Nanobody mutations against Chryseobacterium release factor A

The target is protein subunit release factor A from Chryseobacterium, possibly a single domain of it: MENKEELTNRLKNLLKRKEEFSILLENFNFQTKKEADQYIKNNQSKFDELKKITEEIREVKFLLMTPQEKNQYLEEQKKLKEKYSGN

The starting binder is a nanobody, numbered sequentially along its chain: QVQLVETGGGLVQAGGSLRLSCAASGNLDDFDLTGWFRQAPGKQRELVAAIIFGDVILYADSVKGRFTISRDNTKGSVYLQMNSLKPEDTAVYYCAAFYFYPSEDDNHYWGRGTQVTVSS

Backbone model:
């Protein structure tokens, strides 16, 4: 299990990697819905990698939370699920 | 299905600020991307700022340091604070929510847009 210093360094590196995807935003240009869909498909591997980085950032941020912060986060997630759980 | 409504556009002098708001009828955390696009006359619609996969924020290079995206989960609202505005920022700004893994034609949701005009 990573200690606080290791988690902080991992988060710093993940955030730096995330910034490398700003070009993905710069190139997200289109006239039509089909063009937008095609852009996503053409760059699916980059979107998949960004999703993975985002999930790791979320995990590390949670692990860096205090017990009080974790409890608050979990309660907020529960309330959001209840608010929008319409089945 | 989610409905998105933008407010806050207007006319402002270069160097000025505007704050755009987007009200959502549903939970934006379910979308892969929630954010702001813009389109100037004769140009393609381009992504400006986004909250990706629920909590990771990215900006187009042209707006970094000037624009800030934020979200209020209790109100279901997304905001774009635009500072140090330039004439090049003149466009219709659209709030949008996307799924990246579409199975049907319902993978994008858009507001009607709000006009931002920056005079020199």
């Amino acid at each position: 299990m990573e200690n606080k210093e290791e988690l902080t360094n991992r988060l710093k590196n993940l955030l730096k990697r995330k910034e490398e995807f700003s070009i993905l935003l710069e190139n997200f240009n289109f006239q039509t819905k089909k063009e937008a869909d095609q852009y996503i498909k053409n760059n699916q591997s980059k979107f998949d990698e960004l999703k993975k980085i985002t999930e790791e950032i979320r995990e590390v941020k949670f692990l860096l939370m205090t017990p009080q912060e974790k409890n608050q986060y979990l309660e907020e997630q529960k309330k959001l699920k209840e608010k929008y759980s319409g089945n | 299905q989610v409905q998105l409504v933008e407010t806050g556009g207007g006319l402002v002098q270069a160097g000025g600020s505007l704050r755009l708001s987007c009200a959502a009828s549903g939970n934006l955390d379910d979308f892969d991307l929630t954010g702001w696009f813009r389109q100037a006359p004769g140009k393609q619609r381009e992504l400006v700022a986004a909250i990706i996969f629920g909590d990771v924020i990215l900006y187009a290079d042209s707006v970094k340091g000037r624009f800030t995206i934020s979200r209020d989960n209790t109100k279901g609202s997304v905001y774009l604070q635009m500072n140090s505005l330039k004439p090049e920022d003149t466009a219709v700004y659209y709030c949008a929510a996307f799924y990246f893994y579409p199975s049907e034609d319902d993978n994008h949701y858009w507001g009607r847009g709000t006009q931002v005009t920056v005079s020199s």

All structures and binding outcomes here are computer predictions rather than measurements.

1. The first mutant combines F98M and F100D in CDR3. In the starting design, which is the running best for now, F98 rests against target F28 and I40, and F100 against target I40 and F47. The result is a predicted loss. The model cannot place this mutant reliably, so its contacts are unknown. Trading two aromatic rings for a flexible chain and a carboxylate probably leaves this hydrophobic patch poorly covered, though the two effects cannot be separated.

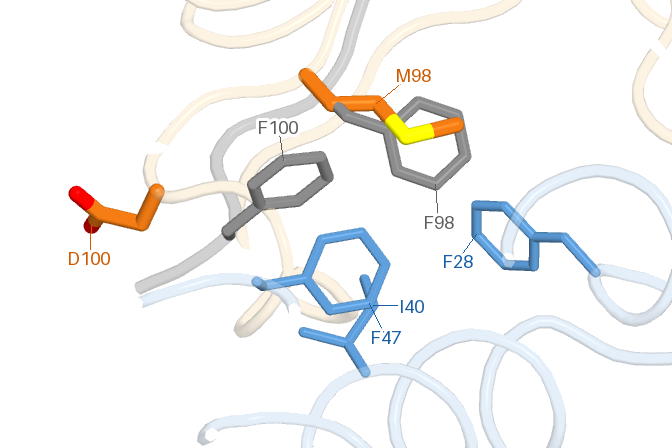
F98M and F100D, laid onto the earlier design's pose near target F28, I40 and F47, with old side chains in gray, new ones in orange and target residues in blue. In every panel, a dashed line is a polar contact in that particular model; the discussion ignores those that don't recur across predictions.

2. G54A changes a CDR2 glycine that only grazes target R58, while F100P replaces the ring lying on target I40 and F47. This mutant ranks far worse, and no dependable binding pose emerges. Proline lacks the reach of phenylalanine and constrains the backbone, which may distort CDR3. The loss of a flexible glycine in CDR2 could also contribute.

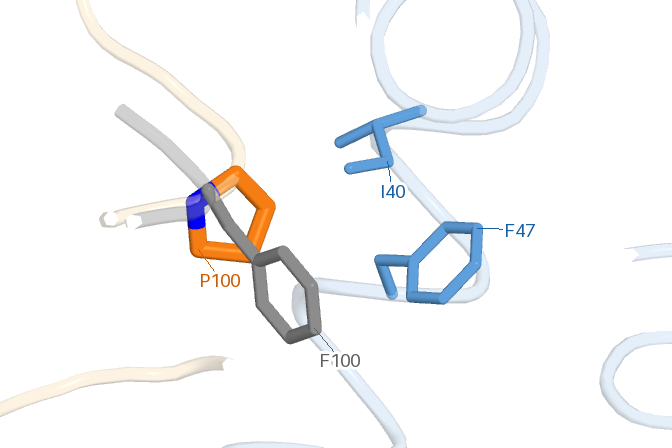
F100P, shown with target I40 and F47.

3. N107Y and H108K alter neighbors in CDR3. Binder N107 hydrogen-bonds to target K33 and D37, and binder H108 leans on K33 while also bonding to D37. The pair is predicted to diminish binding, and the position of the nanobody becomes uncertain. A bulky tyrosine may disrupt these polar contacts, and the new lysine, although complementary to D37, would bring a positive charge close to K33.

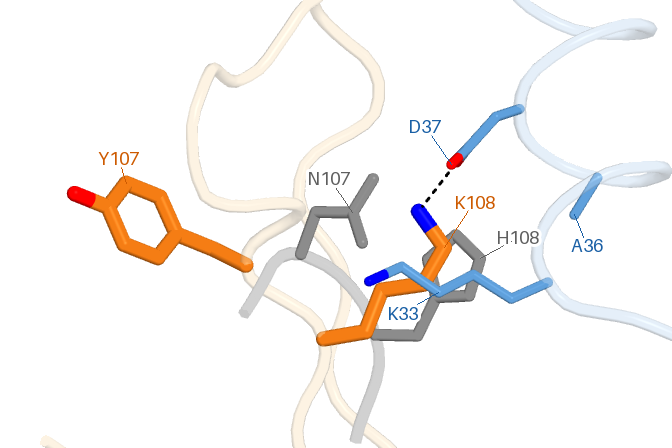
N107Y and H108K, shown with target K33, A36 and D37.

4. N27G removes a CDR1 side chain that touches target Y84, and D55N neutralizes the CDR2 aspartate that forms a salt bridge with target R58. The mutant ranks worse than the running best. Without a trustworthy pose, the cause is open, but each mutation plausibly gives up an interaction and offers little in exchange.

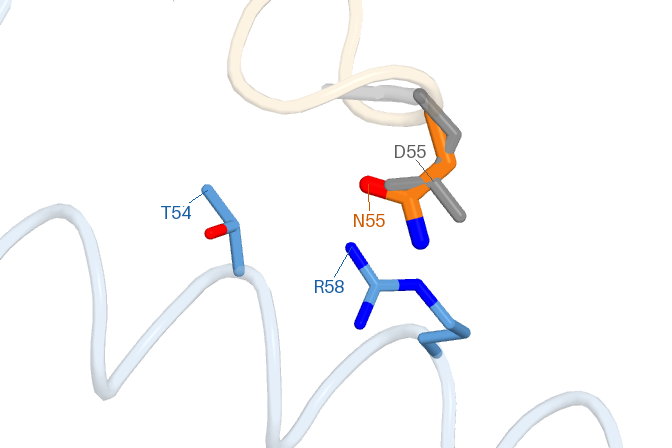
D55N, shown with target T54 and R58.

5. N27L, on its own, puts a hydrophobic side chain where the binder's asparagine meets target Y84. Predicted binding is essentially unchanged. The leucine lies against the same tyrosine, suggesting that this contact does not depend on the amide and gains little from extra hydrophobicity. The starting design remains the running best.

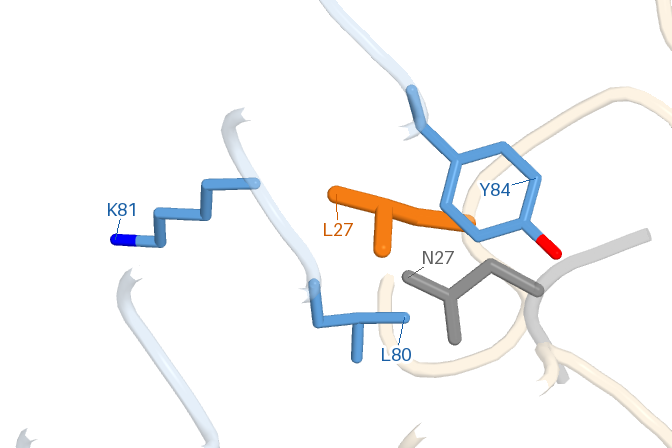
N27L, shown with target L80, K81 and Y84.

6. I52Y enlarges a CDR2 residue that sits against target L50. A predicted loss follows. The tyrosine contacts target L25 instead, and the salt bridge from binder D55 to target R58 disappears. New contacts from binder Y101 to target K51 and from binder H108 to target D37 do not compensate. The ring may be too bulky for this spot, displacing the rest of CDR2.

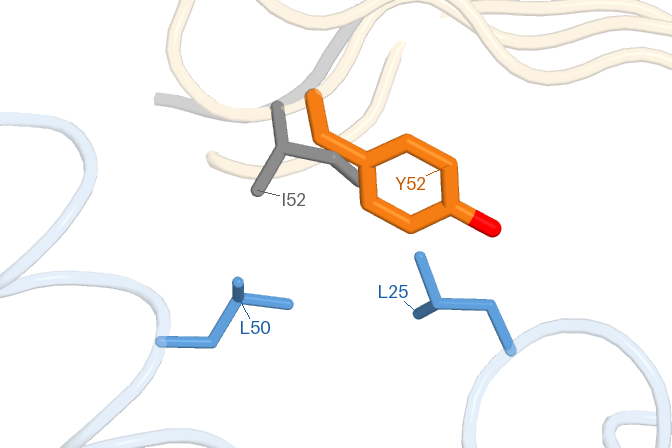
I52Y, shown with target L25 and L50.

7. L58F swaps an aliphatic side chain for an aromatic one in CDR2, where the leucine touches target K18 and L25. This brings a large predicted gain, and the mutant becomes the running best. The phenylalanine keeps the L25 contact and lies against target E26 in place of K18. A broad, flat ring probably covers this stretch of helix more fully than leucine does. With no other mutation present, the gain belongs to L58F.

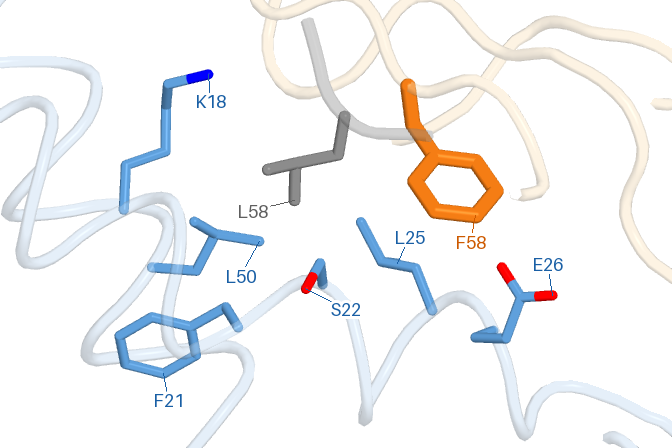
L58F, shown with target K18, F21, S22, L25, E26 and L50.

8. F100K is made alone on the new running best, in which binder F100 contacts target I40 and F47 and makes a backbone hydrogen bond to target Q44. It is predicted to diminish binding sharply. The lysine finds no lasting partner and the nanobody shifts. Binder Y101 moves onto I40 and binder D32 pairs with target K51, but framework L47 loses its contact and backbone bond with target F28, and the salt bridge from binder D55 to target R58 breaks. The ring at 100 appears to be an anchor that keeps distant parts of the interface in register.

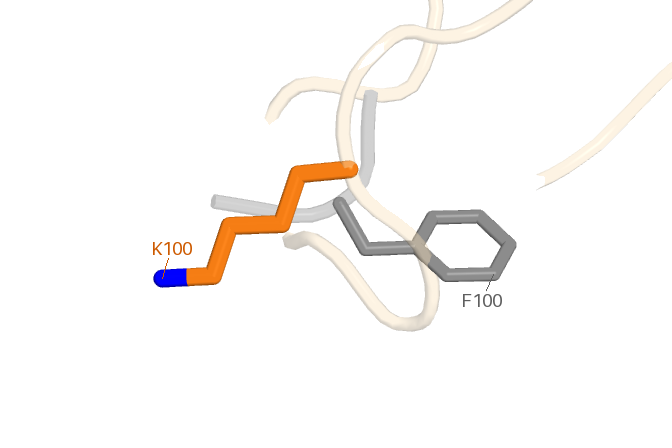
F100K, with the old binder laid onto the new pose and no target residue near enough to draw.

9. Y101F removes the hydroxyl from a CDR3 tyrosine that hydrogen-bonds to target D48. The mutant ranks about level with the running best and is not kept. The phenylalanine settles against target F47, D48 and K51, while framework N73 loses touch with target L80. The added packing may roughly offset the missing hydrogen bond.

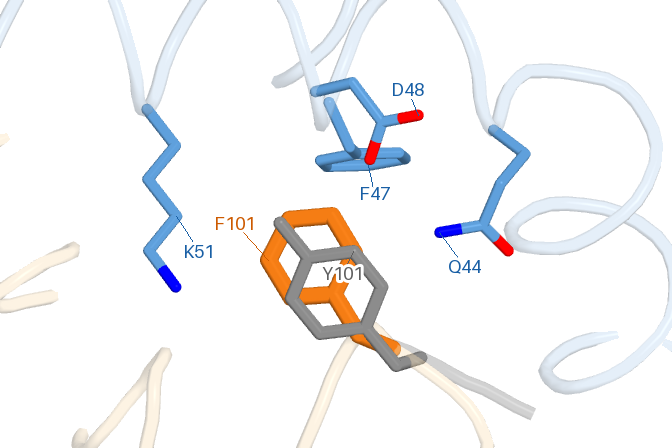
Y101F, shown with target Q44, F47, D48 and K51.

10. D29L replaces a CDR1 aspartate next to target Y84, and H108Q replaces the histidine that touches target K33 and bonds to D37. Together they are predicted to boost binding, and both enter the running best. Binder L29 reaches target L80 as well as Y84. Binder Q108 preserves the histidine's contacts and adds a hydrogen bond to the K33 backbone, although the backbone bond between binder L47 and target F28 is lost. Better hydrophobic coverage and a better placed polar group are both plausible causes, and neither mutation can be credited alone.

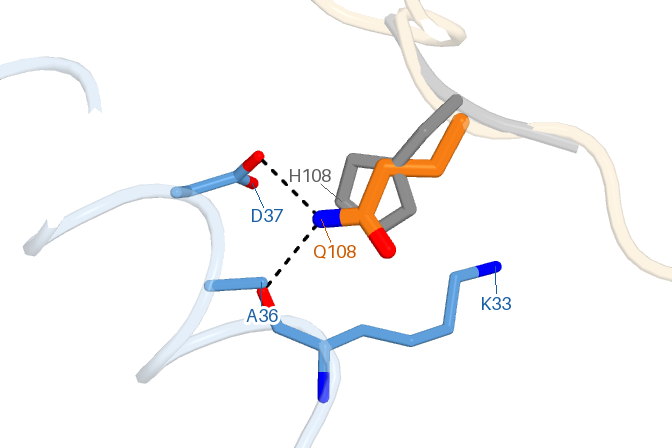
H108Q, shown with target K33, A36 and D37.

11. F58Y adds a hydroxyl to the binder ring that lies on target L25 and E26. Q108N shortens the side chain that bonds to target D37 and the K33 backbone. The predicted loss is large. Y58 keeps only L25, and framework D61 also loses its hold on E26. N108 still touches K33 and bonds to D37 but misses the backbone, while binder Y101 gains a hydrogen bond to target D48. The hydroxyl may be hard to accommodate near E26, the shorter amide may fall short of its partner, or both.

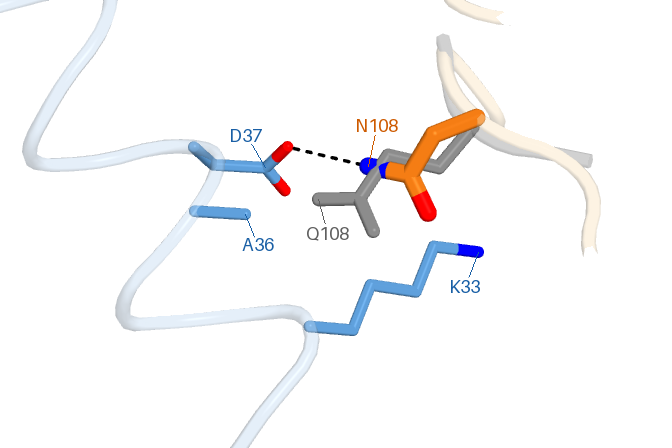
Q108N, shown with target K33, A36 and D37.

12. D55L and V56L put adjacent leucines into CDR2. The aspartate forms the salt bridge with target R58, and the valine touches target K18 and T54. This mutant ranks better and takes over as the running best. L55 lies along target T54, I57 and R58, L56 adds target L50 to the valine's contacts, and binder L33 now meets target F28. The salt bridge is therefore dispensable in this combination, probably because the leucines cover more of the helix's nonpolar surface. The asparagine in mutant 4 would have offered little such coverage.

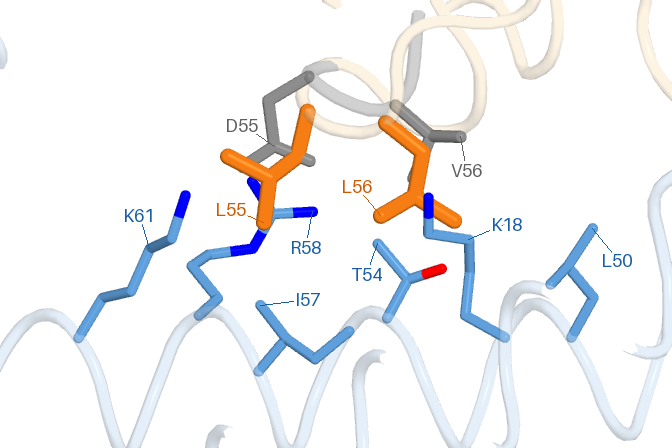
D55L and V56L, shown with target K18, L50, T54, I57, R58 and K61.

13. N27D places a charge at the binder's contact with target Y84, and F100N puts a small amide in place of the ring on target I40 and F47. The mutant ranks far worse. The pose moves, leaving D27 without a stable partner and N100 bonded to target K51. Binder Y101 takes up I40, but binder L29 leaves target L80 and Y84, and binder N107 loses its bond to target D37. The resemblance to F100K points to the missing ring, though N27D may share the blame.

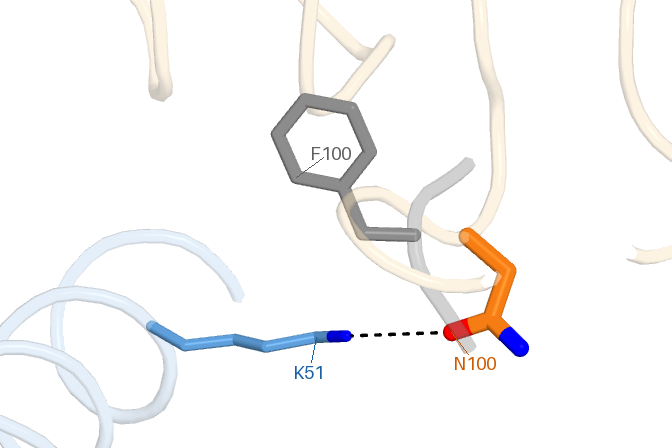
F100N, shown with target K51 and with the old binder laid onto the new pose.

14. F31I changes a CDR1 residue with no consistent target contact, and I52V trims a CDR2 residue that now rests on target L25. There is no clear predicted gain or loss, so the running best stands. I31 remains uninvolved, and V52 only brushes target L25 and L50. Binder I57 and F58 pick up target K18 and binder L28 meets target Y84, while the contact of binder F58 with target E26 and the bond from binder F100 to target Q44 are lost. Position 52 seems to tolerate a smaller side chain more readily than the larger tyrosine.

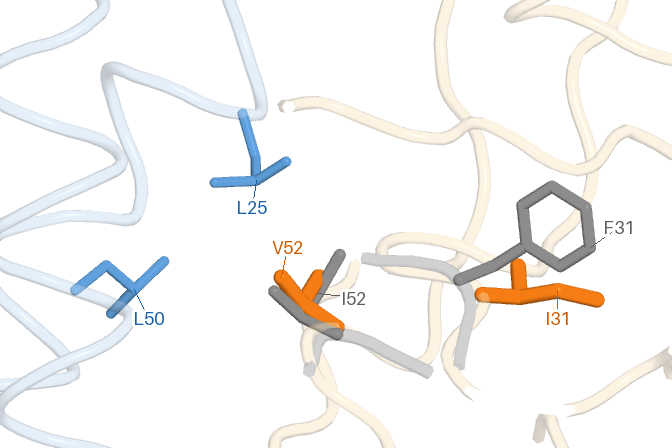
F31I and I52V, shown with target L25 and L50.

15. Y59W enlarges a CDR2 residue at the fringe of target E26, and F100T exchanges the ring on target I40 and F47 for a short, branched side chain. A large predicted loss results. W59 stays marginal. T100 retains F47 and the backbone bond to target Q44 but no longer reaches I40. Binder P102 gains target K41, and binder Q108 loses its bond to target D37. Threonine is probably too small to span the patch, although an effect of the tryptophan cannot be excluded.

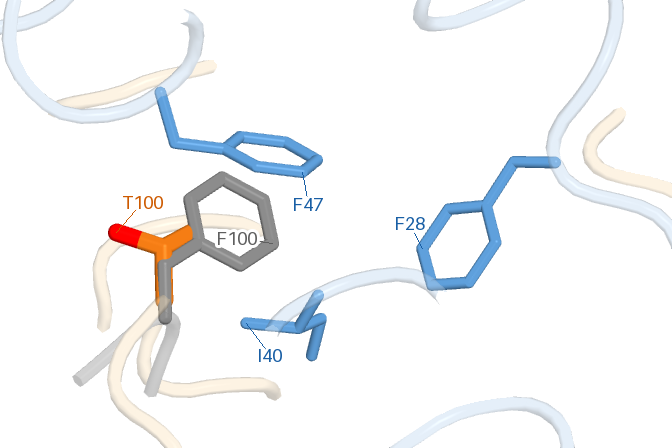
F100T, shown with target F28, I40 and F47.

16. N27F and F100L introduce hydrophobic side chains at the binder's contact with target Y84 and at its contact with target I40 and F47, respectively. The combination is predicted to diminish binding greatly, and the model settles on no reliable arrangement. Given the other substitutions at 100, hydrophobicity may be insufficient there without the size and flatness of a ring. Phenylalanine at 27 is not tested alone and could also be at fault.

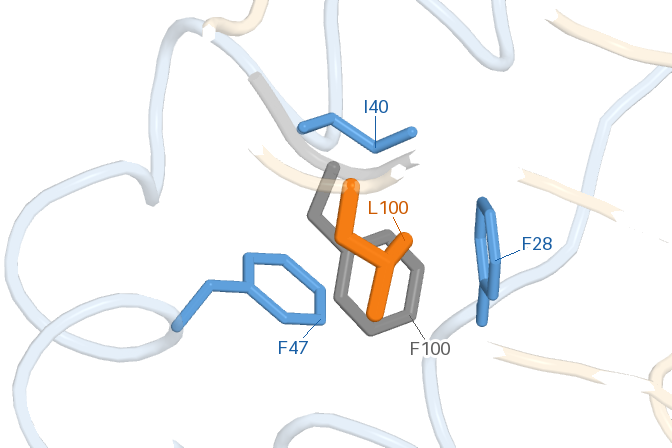
F100L, laid onto the earlier design's pose near target F28, I40 and F47.

17. G26V in CDR1 and Y99W in CDR3 enlarge residues that lightly touch target Y84 and I40, respectively. Predicted binding holds about steady, and neither mutation is carried forward. V26 makes a backbone hydrogen bond to Y84, while W99 stays peripheral. Binder N27 gains target L80, and binder N73 and T74 gain target E76. However, binder L29 loses L80 and Y84, and binder Q39 loses its bond to target Q31. The contacts seem to be redistributed without net benefit.

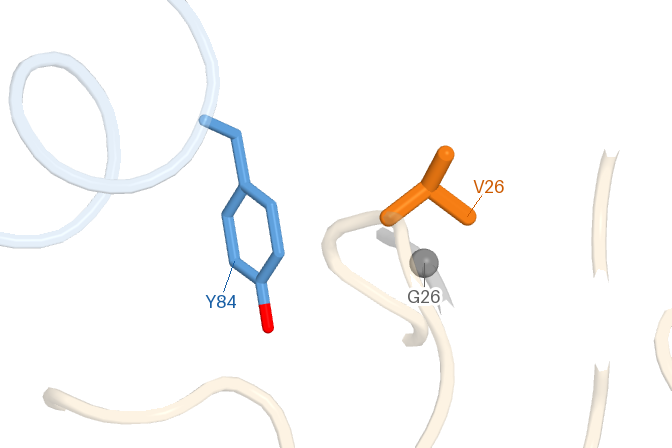
G26V, shown with target Y84.

18. N27I changes the binder residue beside target Y84, and L56F enlarges the leucine that touches target K18, L50 and T54. The mutant ranks worse. I27 still contacts Y84, while F56 keeps K18 and L50 but trades T54 for target L25. The ring may fit less well than leucine, or the branched isoleucine may strain CDR1. These modest contact changes do not establish the cause.

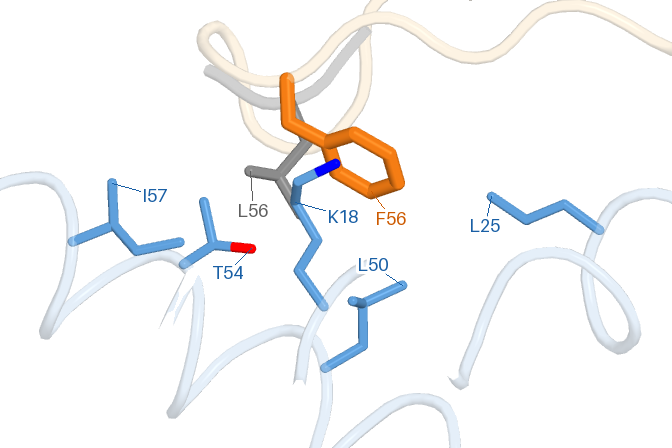
L56F, shown with target K18, L25, L50, T54 and I57.

19. F58N replaces the binder ring on target L25 and E26 with a small polar group. Q108H restores histidine where glutamine bonds to target D37 and the K33 backbone. The outcome is a predicted loss. N58 touches L25 and bonds to target S22, and H108 touches K33 but makes neither of the glutamine's hydrogen bonds. Binder S103 gains a backbone bond to K33, while binder D61 loses target E26 and binder L33 loses target F28. As in mutant 11, both sites probably fit less well, and their contributions cannot be separated.

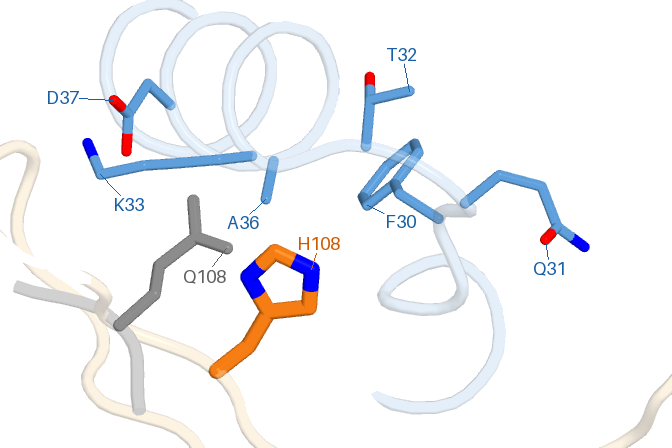
Q108H, shown with target F30, Q31, T32, K33, A36 and D37.

The best design overall is mutant 12, which carries D29L, D55L, V56L, L58F and H108Q. It ranks far better than the starting nanobody, and its interface is predicted with confidence. Its sequence is: QVQLVETGGGLVQAGGSLRLSCAASGNLLDFDLTGWFRQAPGKQRELVAAIIFGLLIFYADSVKGRFTISRDNTKGSVYLQMNSLKPEDTAVYYCAAFYFYPSEDDNQYWGRGTQVTVSS

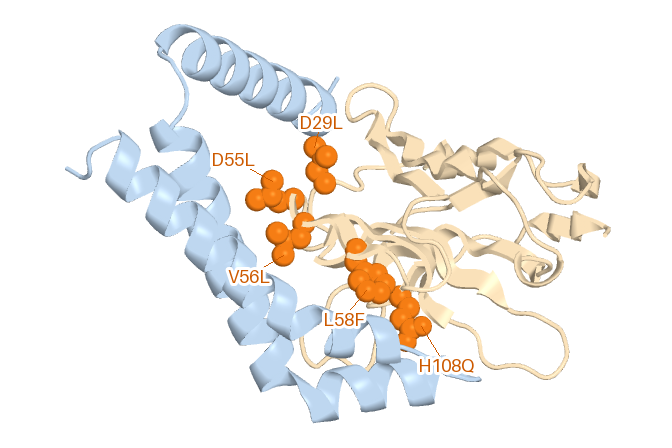
The final complex, with the target in pale blue, the binder in pale orange and the side chains that differ from the start as orange spheres.

The predictions favor a binder that covers this target's hydrophobic patches with closely fitting side chains. In CDR3, binder F98 lies over target F28, A36 and I40, and binder F100 spans target I40 and F47. Every mutant that replaces F100 ranks worse, although only lysine is tested alone. In CDR2, phenylalanine at 58, against target L25 and E26, gives the only gain traceable to a single mutation. Leucines at 55 and 56 are favored as a pair, joining binder F53 along the target helix that runs through L50, T54 and R58.

The predictions also favor leucine at binder 29, against target L80 and Y84, together with glutamine at 108, which bonds to target D37 and the K33 backbone beside binder N107. Framework residues F37, Q44, R45, L47 and W110 hold the target loop from F28 to Q31 through packing and backbone hydrogen bonds, but their importance is not tested by mutation.

The clearest changes to avoid are removing the ring at binder 100 and placing a bulky tyrosine at 52. Tyrosine or asparagine at 58, phenylalanine at 56, and asparagine, lysine or a return to histidine at 108 also look unfavorable, though each is seen only alongside another mutation. N27L, Y101F, F31I with I52V, and G26V with Y99W are tolerated but bring no clear predicted gain.